How does a binder grip a helical surface crowded with charges? On this bacterial ClbS/DfsB family four-helix bundle protein, acidic and basic side chains lie among small nonpolar patches, and any polar group that a binder covers needs a partner to replace the water it loses.

Target sequence: MTLQEIIADIHALNEDLEAYERKYGVLSETFYESYTSGEEPEDDTWMPDWADWAGAYKILFRRREQYPRAIQALRE

Starting nanobody (VHH) sequence: EVQLVESGGGLVQPGGSLRLSCAASGFTFDYRAMSWVRQAPGKGLEWVATINLEVDRIDYVDSVKGRFTISRDNAKKSLYLQMNSLRAEDTAVYYCAKASGLDDDDKYRGQGTLVTVSS

Predicted structure:
């Protein structure tokens, strides 16, 4: 990924995470910890959102690990 | 700009099969949850299936379990729905969607593809 692609993806992920946080009333780190421990939503129709939320949170960390590598690639 | 384009709909007899396809662009497809939703004539949207391989999750509405299979090809940025043992009640416009596909404000759906199950 290019630096611009990494930054754009981080912004898009943060927007989606914030929307889920507002909808479900907890921050993503709290949600993710419960999700990875096996918690299921009370309403099965929430499961697509929770699956997407968990995936987005996981990928945000991968993009934030990629960002410093991309910055270093700009150095001579 | 997110774009989702469904195809593969048509007329089929009860008990028949169809395979729907969705071409996606304008977002990072590979790790997002993708869904199929449908709207029967004169009805609201109904969630059908969701897939997110990043978190090893595949889910279906009870009425299609064992008959429909959702899949994806991340290299082709494509989502699929294999529909077997079709019934008249499956008649609907089928939409490809990012995430759940049910929210008015925050989700994207394509234009849809019509599936008609009739004798």
């Amino acid at each position: 990924m290019t630096l611009q692609e990494i930054i754009a993806d981080i912004h898009a992920l943060n927007e989606d995470l914030e929307a889920y946080e507002r909808k479900y009333g907890v921050l993503s780190e709290t949600f993710y910890e419960s999700y990875t421990s096996g918690e299921e939503p009370e309403d099965d129709t929430w499961m697509p959102d929770w699956a997407d939320w968990a995936g987005a949170y996981k990928i945000l960390f991968r993009r934030r690990e990629q960002y410093p590598r991309a910055i270093q690639a700009l150095r001579e | 700009e997110v774009q989702l384009v469904e195809s593969g709909g048509g007329l089929v007899q009860p008990g028949g099969s169809l395979r729907l396809s969705c071409a996606a662009s304008g977002f990072t497809f590979d790790y997002r949850a993708m869904s199929w939703v449908r709207q029967a004539p004169g009805k609201g949207l109904e969630w059908v299936a969701t897939i997110n391989l990043e978190v090893d999750r595949i889910d279906y509405v009870d009425s299609v379990k064992g008959r429909f299979t959702i899949s994806r090809d991340n290299a082709k940025k494509s989502l699929y729905l294999q529909m077997n043992s079709l019934r008249a009640e499956d008649t609907a416009v089928y939409y490809c969607a990012k995430a759940s596909g049910l929210d008015d404000d925050d989700k994207y759906r394509g234009q849809g593809t019509l599936v008609t199950v009739s004798s």

All structures and binding outcomes here come from computational prediction, not from measurement. Residues are numbered sequentially along each chain, not by an antibody scheme. Each mutant is compared with the template, the best design so far, which is initially the starting nanobody.

What does S35E, in the binder's CDR1, do?

Prediction: The mutant scores far below the template. Serine only grazes target P48, and with glutamate the nanobody cannot be placed reliably. A longer, charged side chain probably fits poorly so near the proline ring.

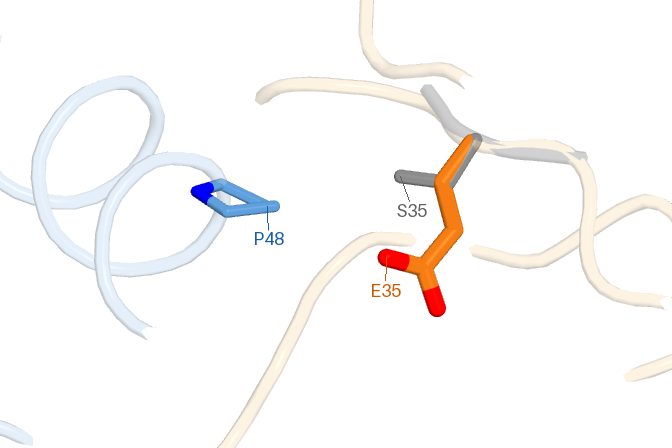
S35E near target P48, with the mutant laid onto the template's pose (old side chain gray, new one orange, target residues blue). Each close-up shows one of several predicted models, with close polar atoms joined by dashes; the text counts only contacts that most of the models share.

How does N52W fare in CDR2?

Prediction: Predicted binding is reduced. Binder N52 hydrogen-bonds to the backbone of target A51, whereas the tryptophan mutant has no well-defined binding mode. A bulky ring may be hard to accommodate this close to the helix.

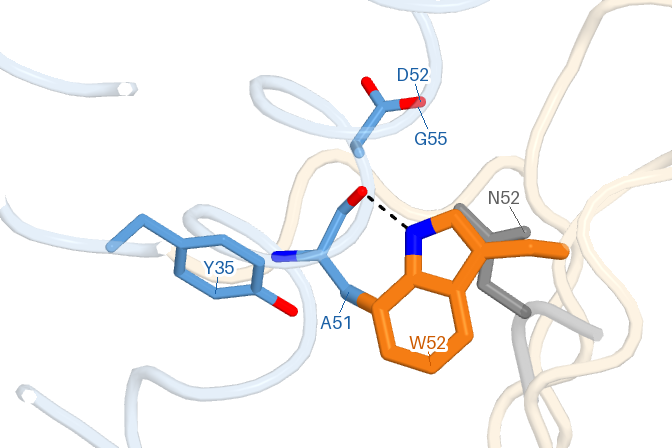
N52W with target Y35, A51, D52 and G55.

What follows from T50I, also in CDR2?

Prediction: The substitution is predicted to weaken binding. Threonine rests against target P48. Isoleucine might seem a natural partner for proline, but the modelled complex becomes uncertain, so either the added bulk or the missing hydroxyl could be responsible.

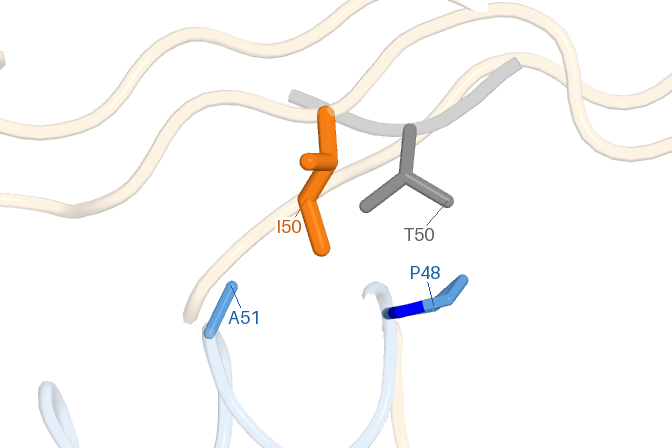
T50I with target P48 and A51.

What about a positive charge in CDR1, with S35R?

Prediction: This mutant scores below the template. Serine's light touch on target P48 gives way to a complex with no dependable arrangement. Since both glutamate and arginine do worse, the position seems to favor something small and neutral.

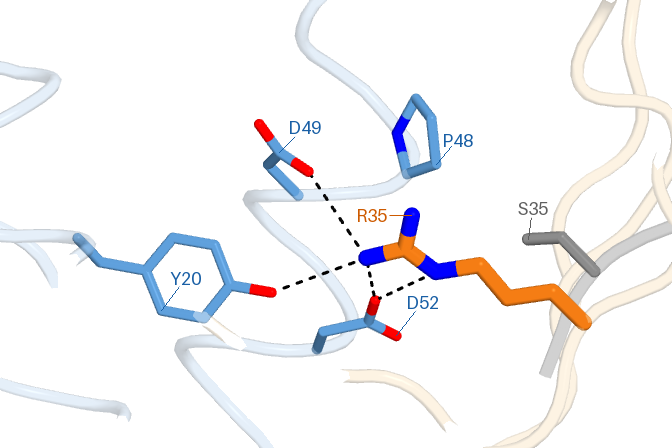
S35R with target Y20, P48, D49 and D52.

How does L53Q in CDR2 compare?

Prediction: Predicted binding is improved, and L53Q enters the template. Leucine has no lasting contact, while glutamine hydrogen-bonds to both the backbone and side chain of target D52 and lies against target G55 and I59. Its amide plausibly supplies polar partners that leucine cannot.

Neighboring contacts shift too. Binder D56 gains a salt bridge to target K58, and binder Y31 settles against target D9. Binder N52 loses its hydrogen bond to target A51, and binder E54 gives up its backbone hydrogen bond and packing with target K58.

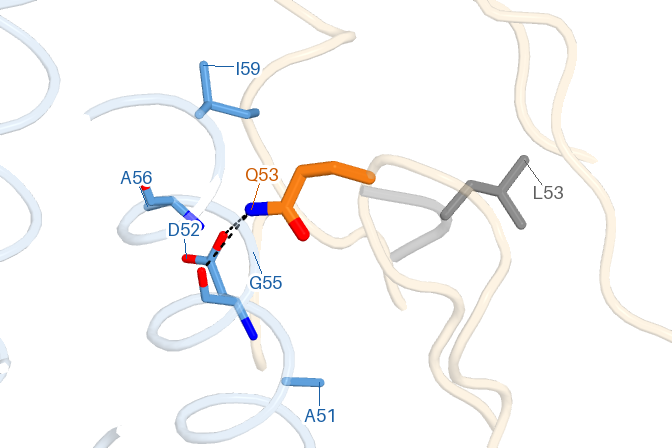
L53Q with target A51, D52, G55, A56 and I59, the old binder laid onto the new pose.

What happens when A33G removes a methyl group from CDR1?

Prediction: The change is predicted to impair binding. Glycine keeps the backbone hydrogen bond to target D52 but loses alanine's packing against that residue. The methyl probably fills a useful space, and glycine may also loosen the loop.

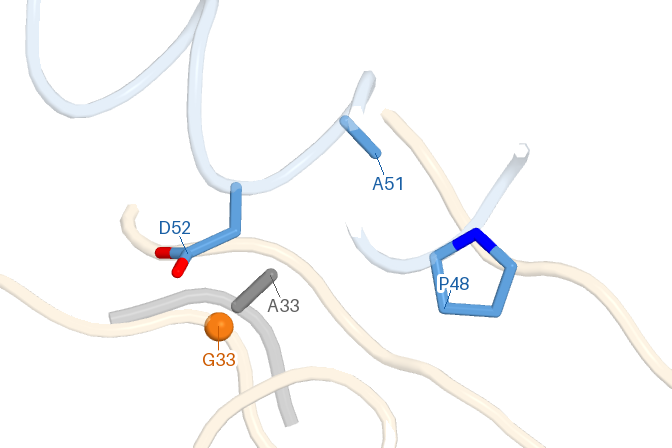
A33G with target P48, A51 and D52.

Next door in CDR1, what is the effect of R32H?

Prediction: The mutant scores above the template and replaces it. Arginine forms salt bridges with target D16 and D52, which histidine only brushes, while binder A99 gains packing against target D52. These contacts do not fully explain the gain. Perhaps the salt bridges do not repay the cost of immobilizing arginine and stripping its water.

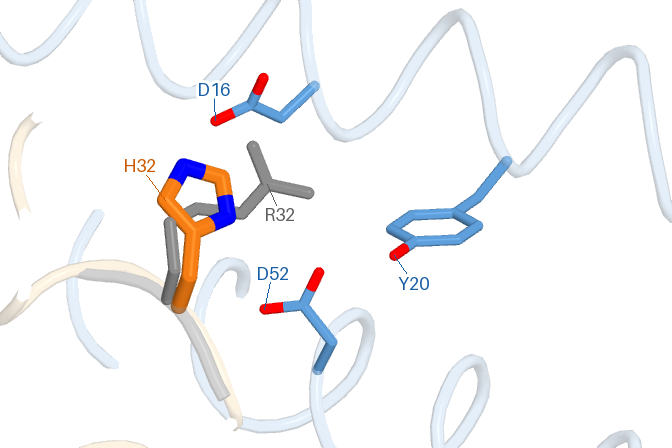
R32H with target D16, Y20 and D52.

What if A33S adds a hydroxyl to CDR1?

Prediction: Predicted binding is sharply reduced. Alanine nestles against target D52 and bonds to it through the backbone, but serine yields no trustworthy complex. The space may be too snug for even a hydroxyl, or may offer it no partner.

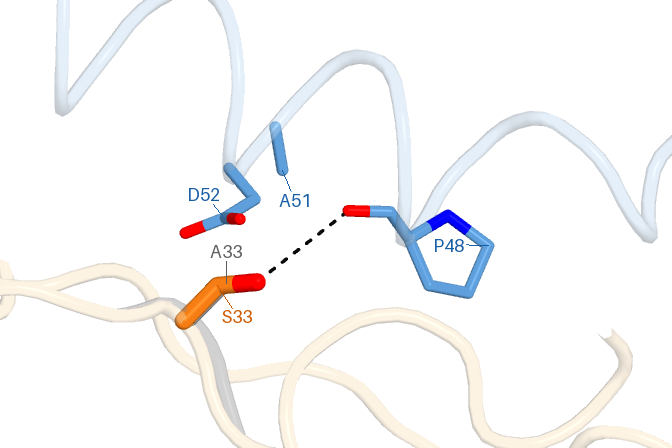
A33S with target P48, A51 and D52.

How does Y31E, an acid in place of a CDR1 ring, perform?

Prediction: It scores far below the template. Tyrosine hydrogen-bonds to target D9 and R63 and lies against target D9, L13 and I59. Glutamate instead leans on target R62 and forms salt bridges with both R62 and R63. Those charge pairs apparently cannot replace a ring that covers nonpolar surface while its hydroxyl reaches polar partners.

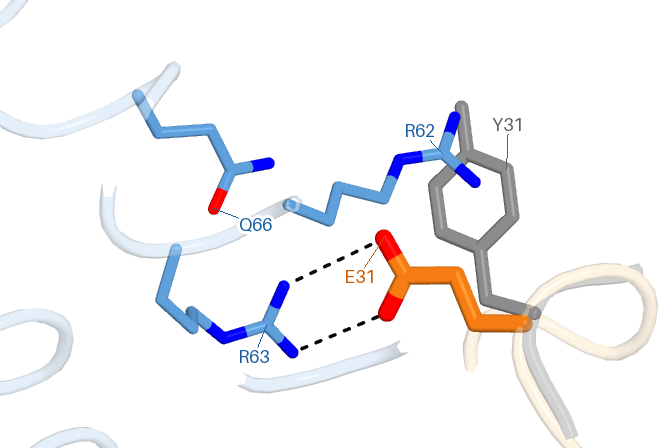
Y31E with target R62, R63 and Q66, the old binder laid onto the new pose.

What does A99F do in CDR3?

Prediction: It is predicted to weaken binding. Phenylalanine sits against target D52 just as alanine does, with no new partner, and the salt bridge from binder D103 to target K23 disappears. The ring may displace the loop for little return.

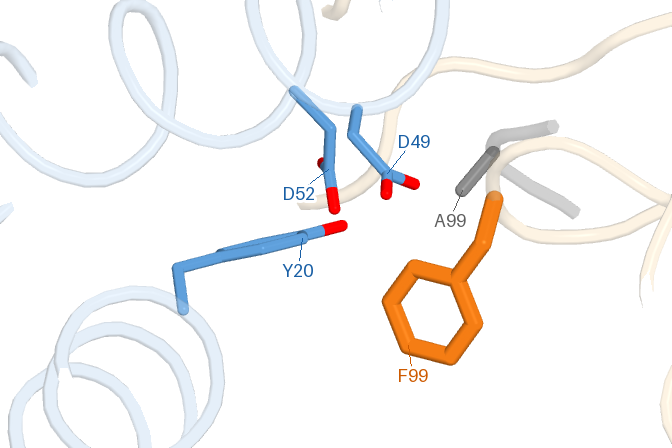
A99F with target Y20, D49 and D52.

Further along CDR3, what comes of D106Q?

Prediction: Predicted binding is essentially unchanged, and the template keeps D106. Neither side chain makes persistent contact with the target, which probably explains why removing the charge matters so little.

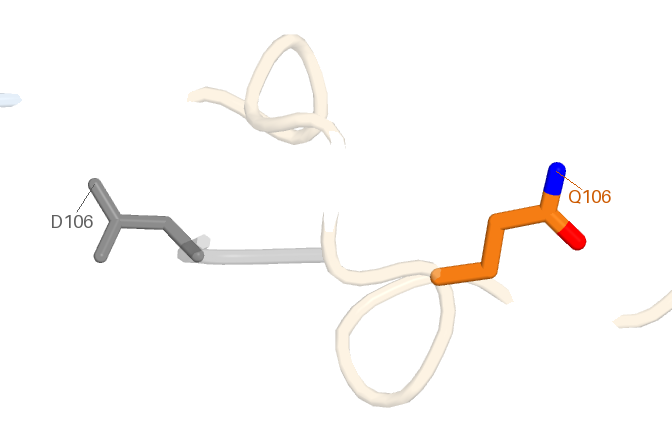
D106Q, the old binder laid onto the new pose, with no target residue near enough to draw.

How does the nanobody respond to A33R in CDR1?

Prediction: The substitution is predicted to impair binding severely. Alanine's close fit against target D52 gives way to an unresolved binding mode. Although arginine complements aspartate in charge, there is probably no room for it where the binder's backbone approaches so closely.

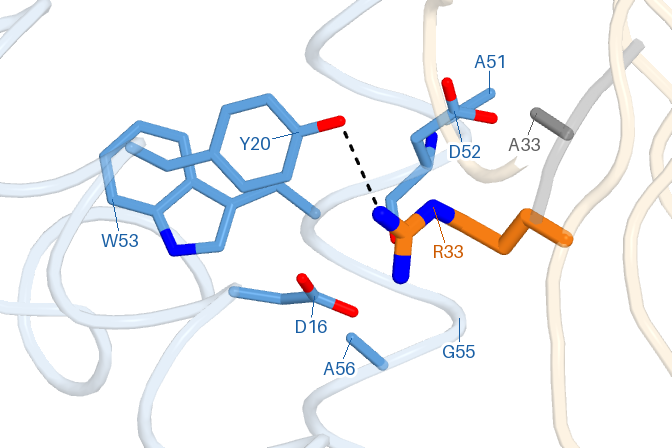
A33R with target D16, Y20, A51, D52, W53, G55 and A56.

And arginine in CDR2, with N52R?

Prediction: This mutant scores far below the template. Asparagine now only skims target A51. Arginine presses against target A51 and G55 but brings its positive charge near target K58. Binder E54 loses its salt bridge to that lysine, and binder Y31 its hydrogen bond to target R63. Repulsion likely contributes, and the tryptophan result suggests that bulk does too.

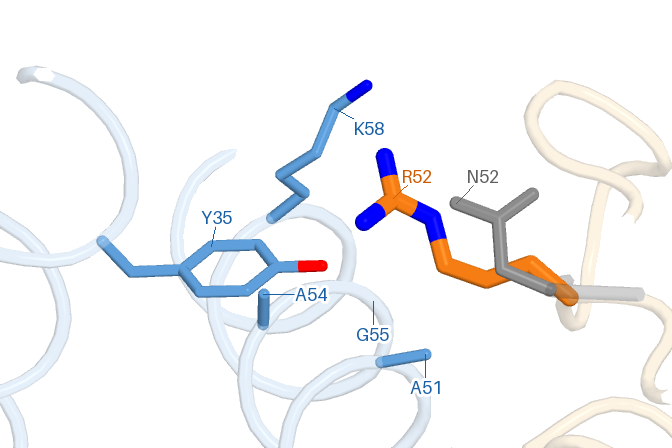
N52R with target Y35, A51, A54, G55 and K58.

What happens when D103Q neutralizes a CDR3 charge?

Prediction: The mutant scores about level with the template and is not carried forward. Aspartate forms a salt bridge with target K23, while glutamate makes only glancing contact with target K23 and D49. That bridge seems to add little, perhaps because water competes well for both charges.

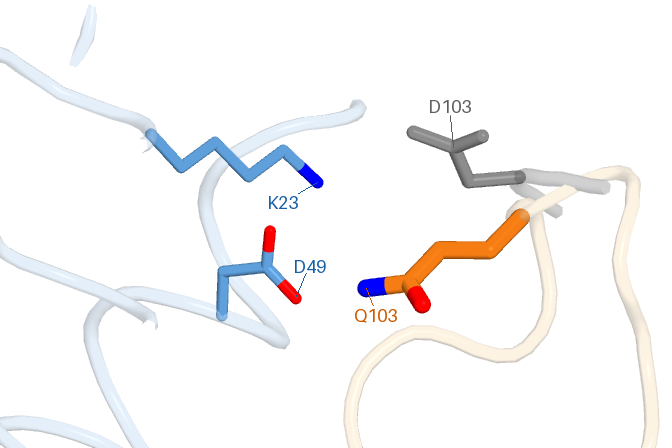
D103Q with target K23 and D49.

What is the effect of L102N, the adjacent CDR3 position?

Prediction: The substitution is predicted to strengthen binding greatly, and it joins the template. Leucine rests on target T45, whereas asparagine lightly touches target A19 and R22. Elsewhere, binder H32 gains a hydrogen bond to target D52, binder S35 packs against target P48, and framework W47 meets target D44. Binder T50 and S100 lose their packing with target P48. Asparagine's own contacts hardly explain so large a gain, which may come from a resettling of the whole interface.

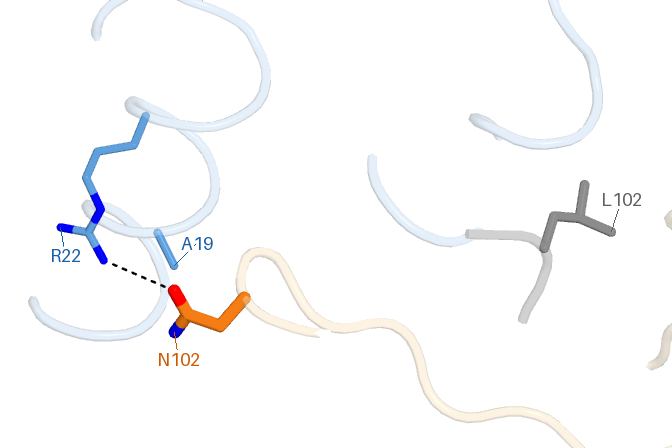
L102N with target A19 and R22, the old binder laid onto the new pose.

How does A33N in CDR1 fare on this template?

Prediction: Predicted binding is greatly reduced, so alanine stays. It now fits against target A51 as well as D52 and retains its backbone hydrogen bond, while asparagine leaves the nanobody without a credible placement. Together with glycine, serine and arginine, this points to a space suited to one methyl group.

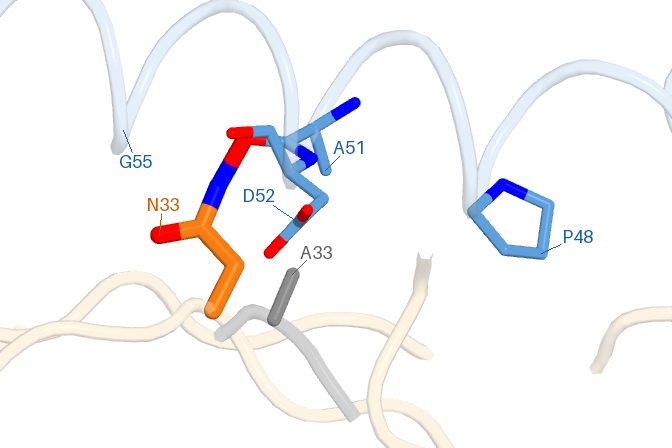
A33N with target P48, A51, D52 and G55.

Which design ranks highest overall?

The nanobody carrying R32H, L53Q and L102N scores far above the start, and its interface is predicted with confidence.

Its sequence: EVQLVESGGGLVQPGGSLRLSCAASGFTFDYHAMSWVRQAPGKGLEWVATINQEVDRIDYVDSVKGRFTISRDNAKKSLYLQMNSLRAEDTAVYYCAKASGNDDDDKYRGQGTLVTVSS

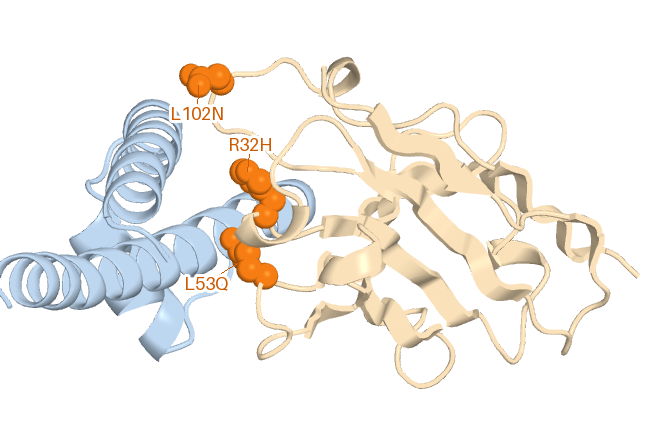
The whole final complex, with the target pale blue, the binder pale orange and the side chains that differ from the start as orange spheres.

What does this target want from a binder?

The predictions favor surrounding target D52 with neutral hydrogen-bonding groups and small side chains. Binder H32, Q53 and the backbone of A33 bond to it, while A33 and A99 pack against it. On one flank, the aromatic binder Y31 spans target D9, I59 and R63. On the other, binder S35, W47 and A99 gather around target P48. The acidic binder E54 and D56 pair with target K58, and binder R57 engages target Y35.

They also favor alanine at binder position 33, glutamine over leucine at 53 and asparagine over leucine at 102, while the charges at 103 and 106 each appear dispensable. They disfavor long charged residues at 35, isoleucine at 50, bulk at 52 or 99, loss of the tyrosine at 31, and a positive charge beside target K58. In these models, a close fit with suitable polar partners is a better guide than the presence of salt bridges.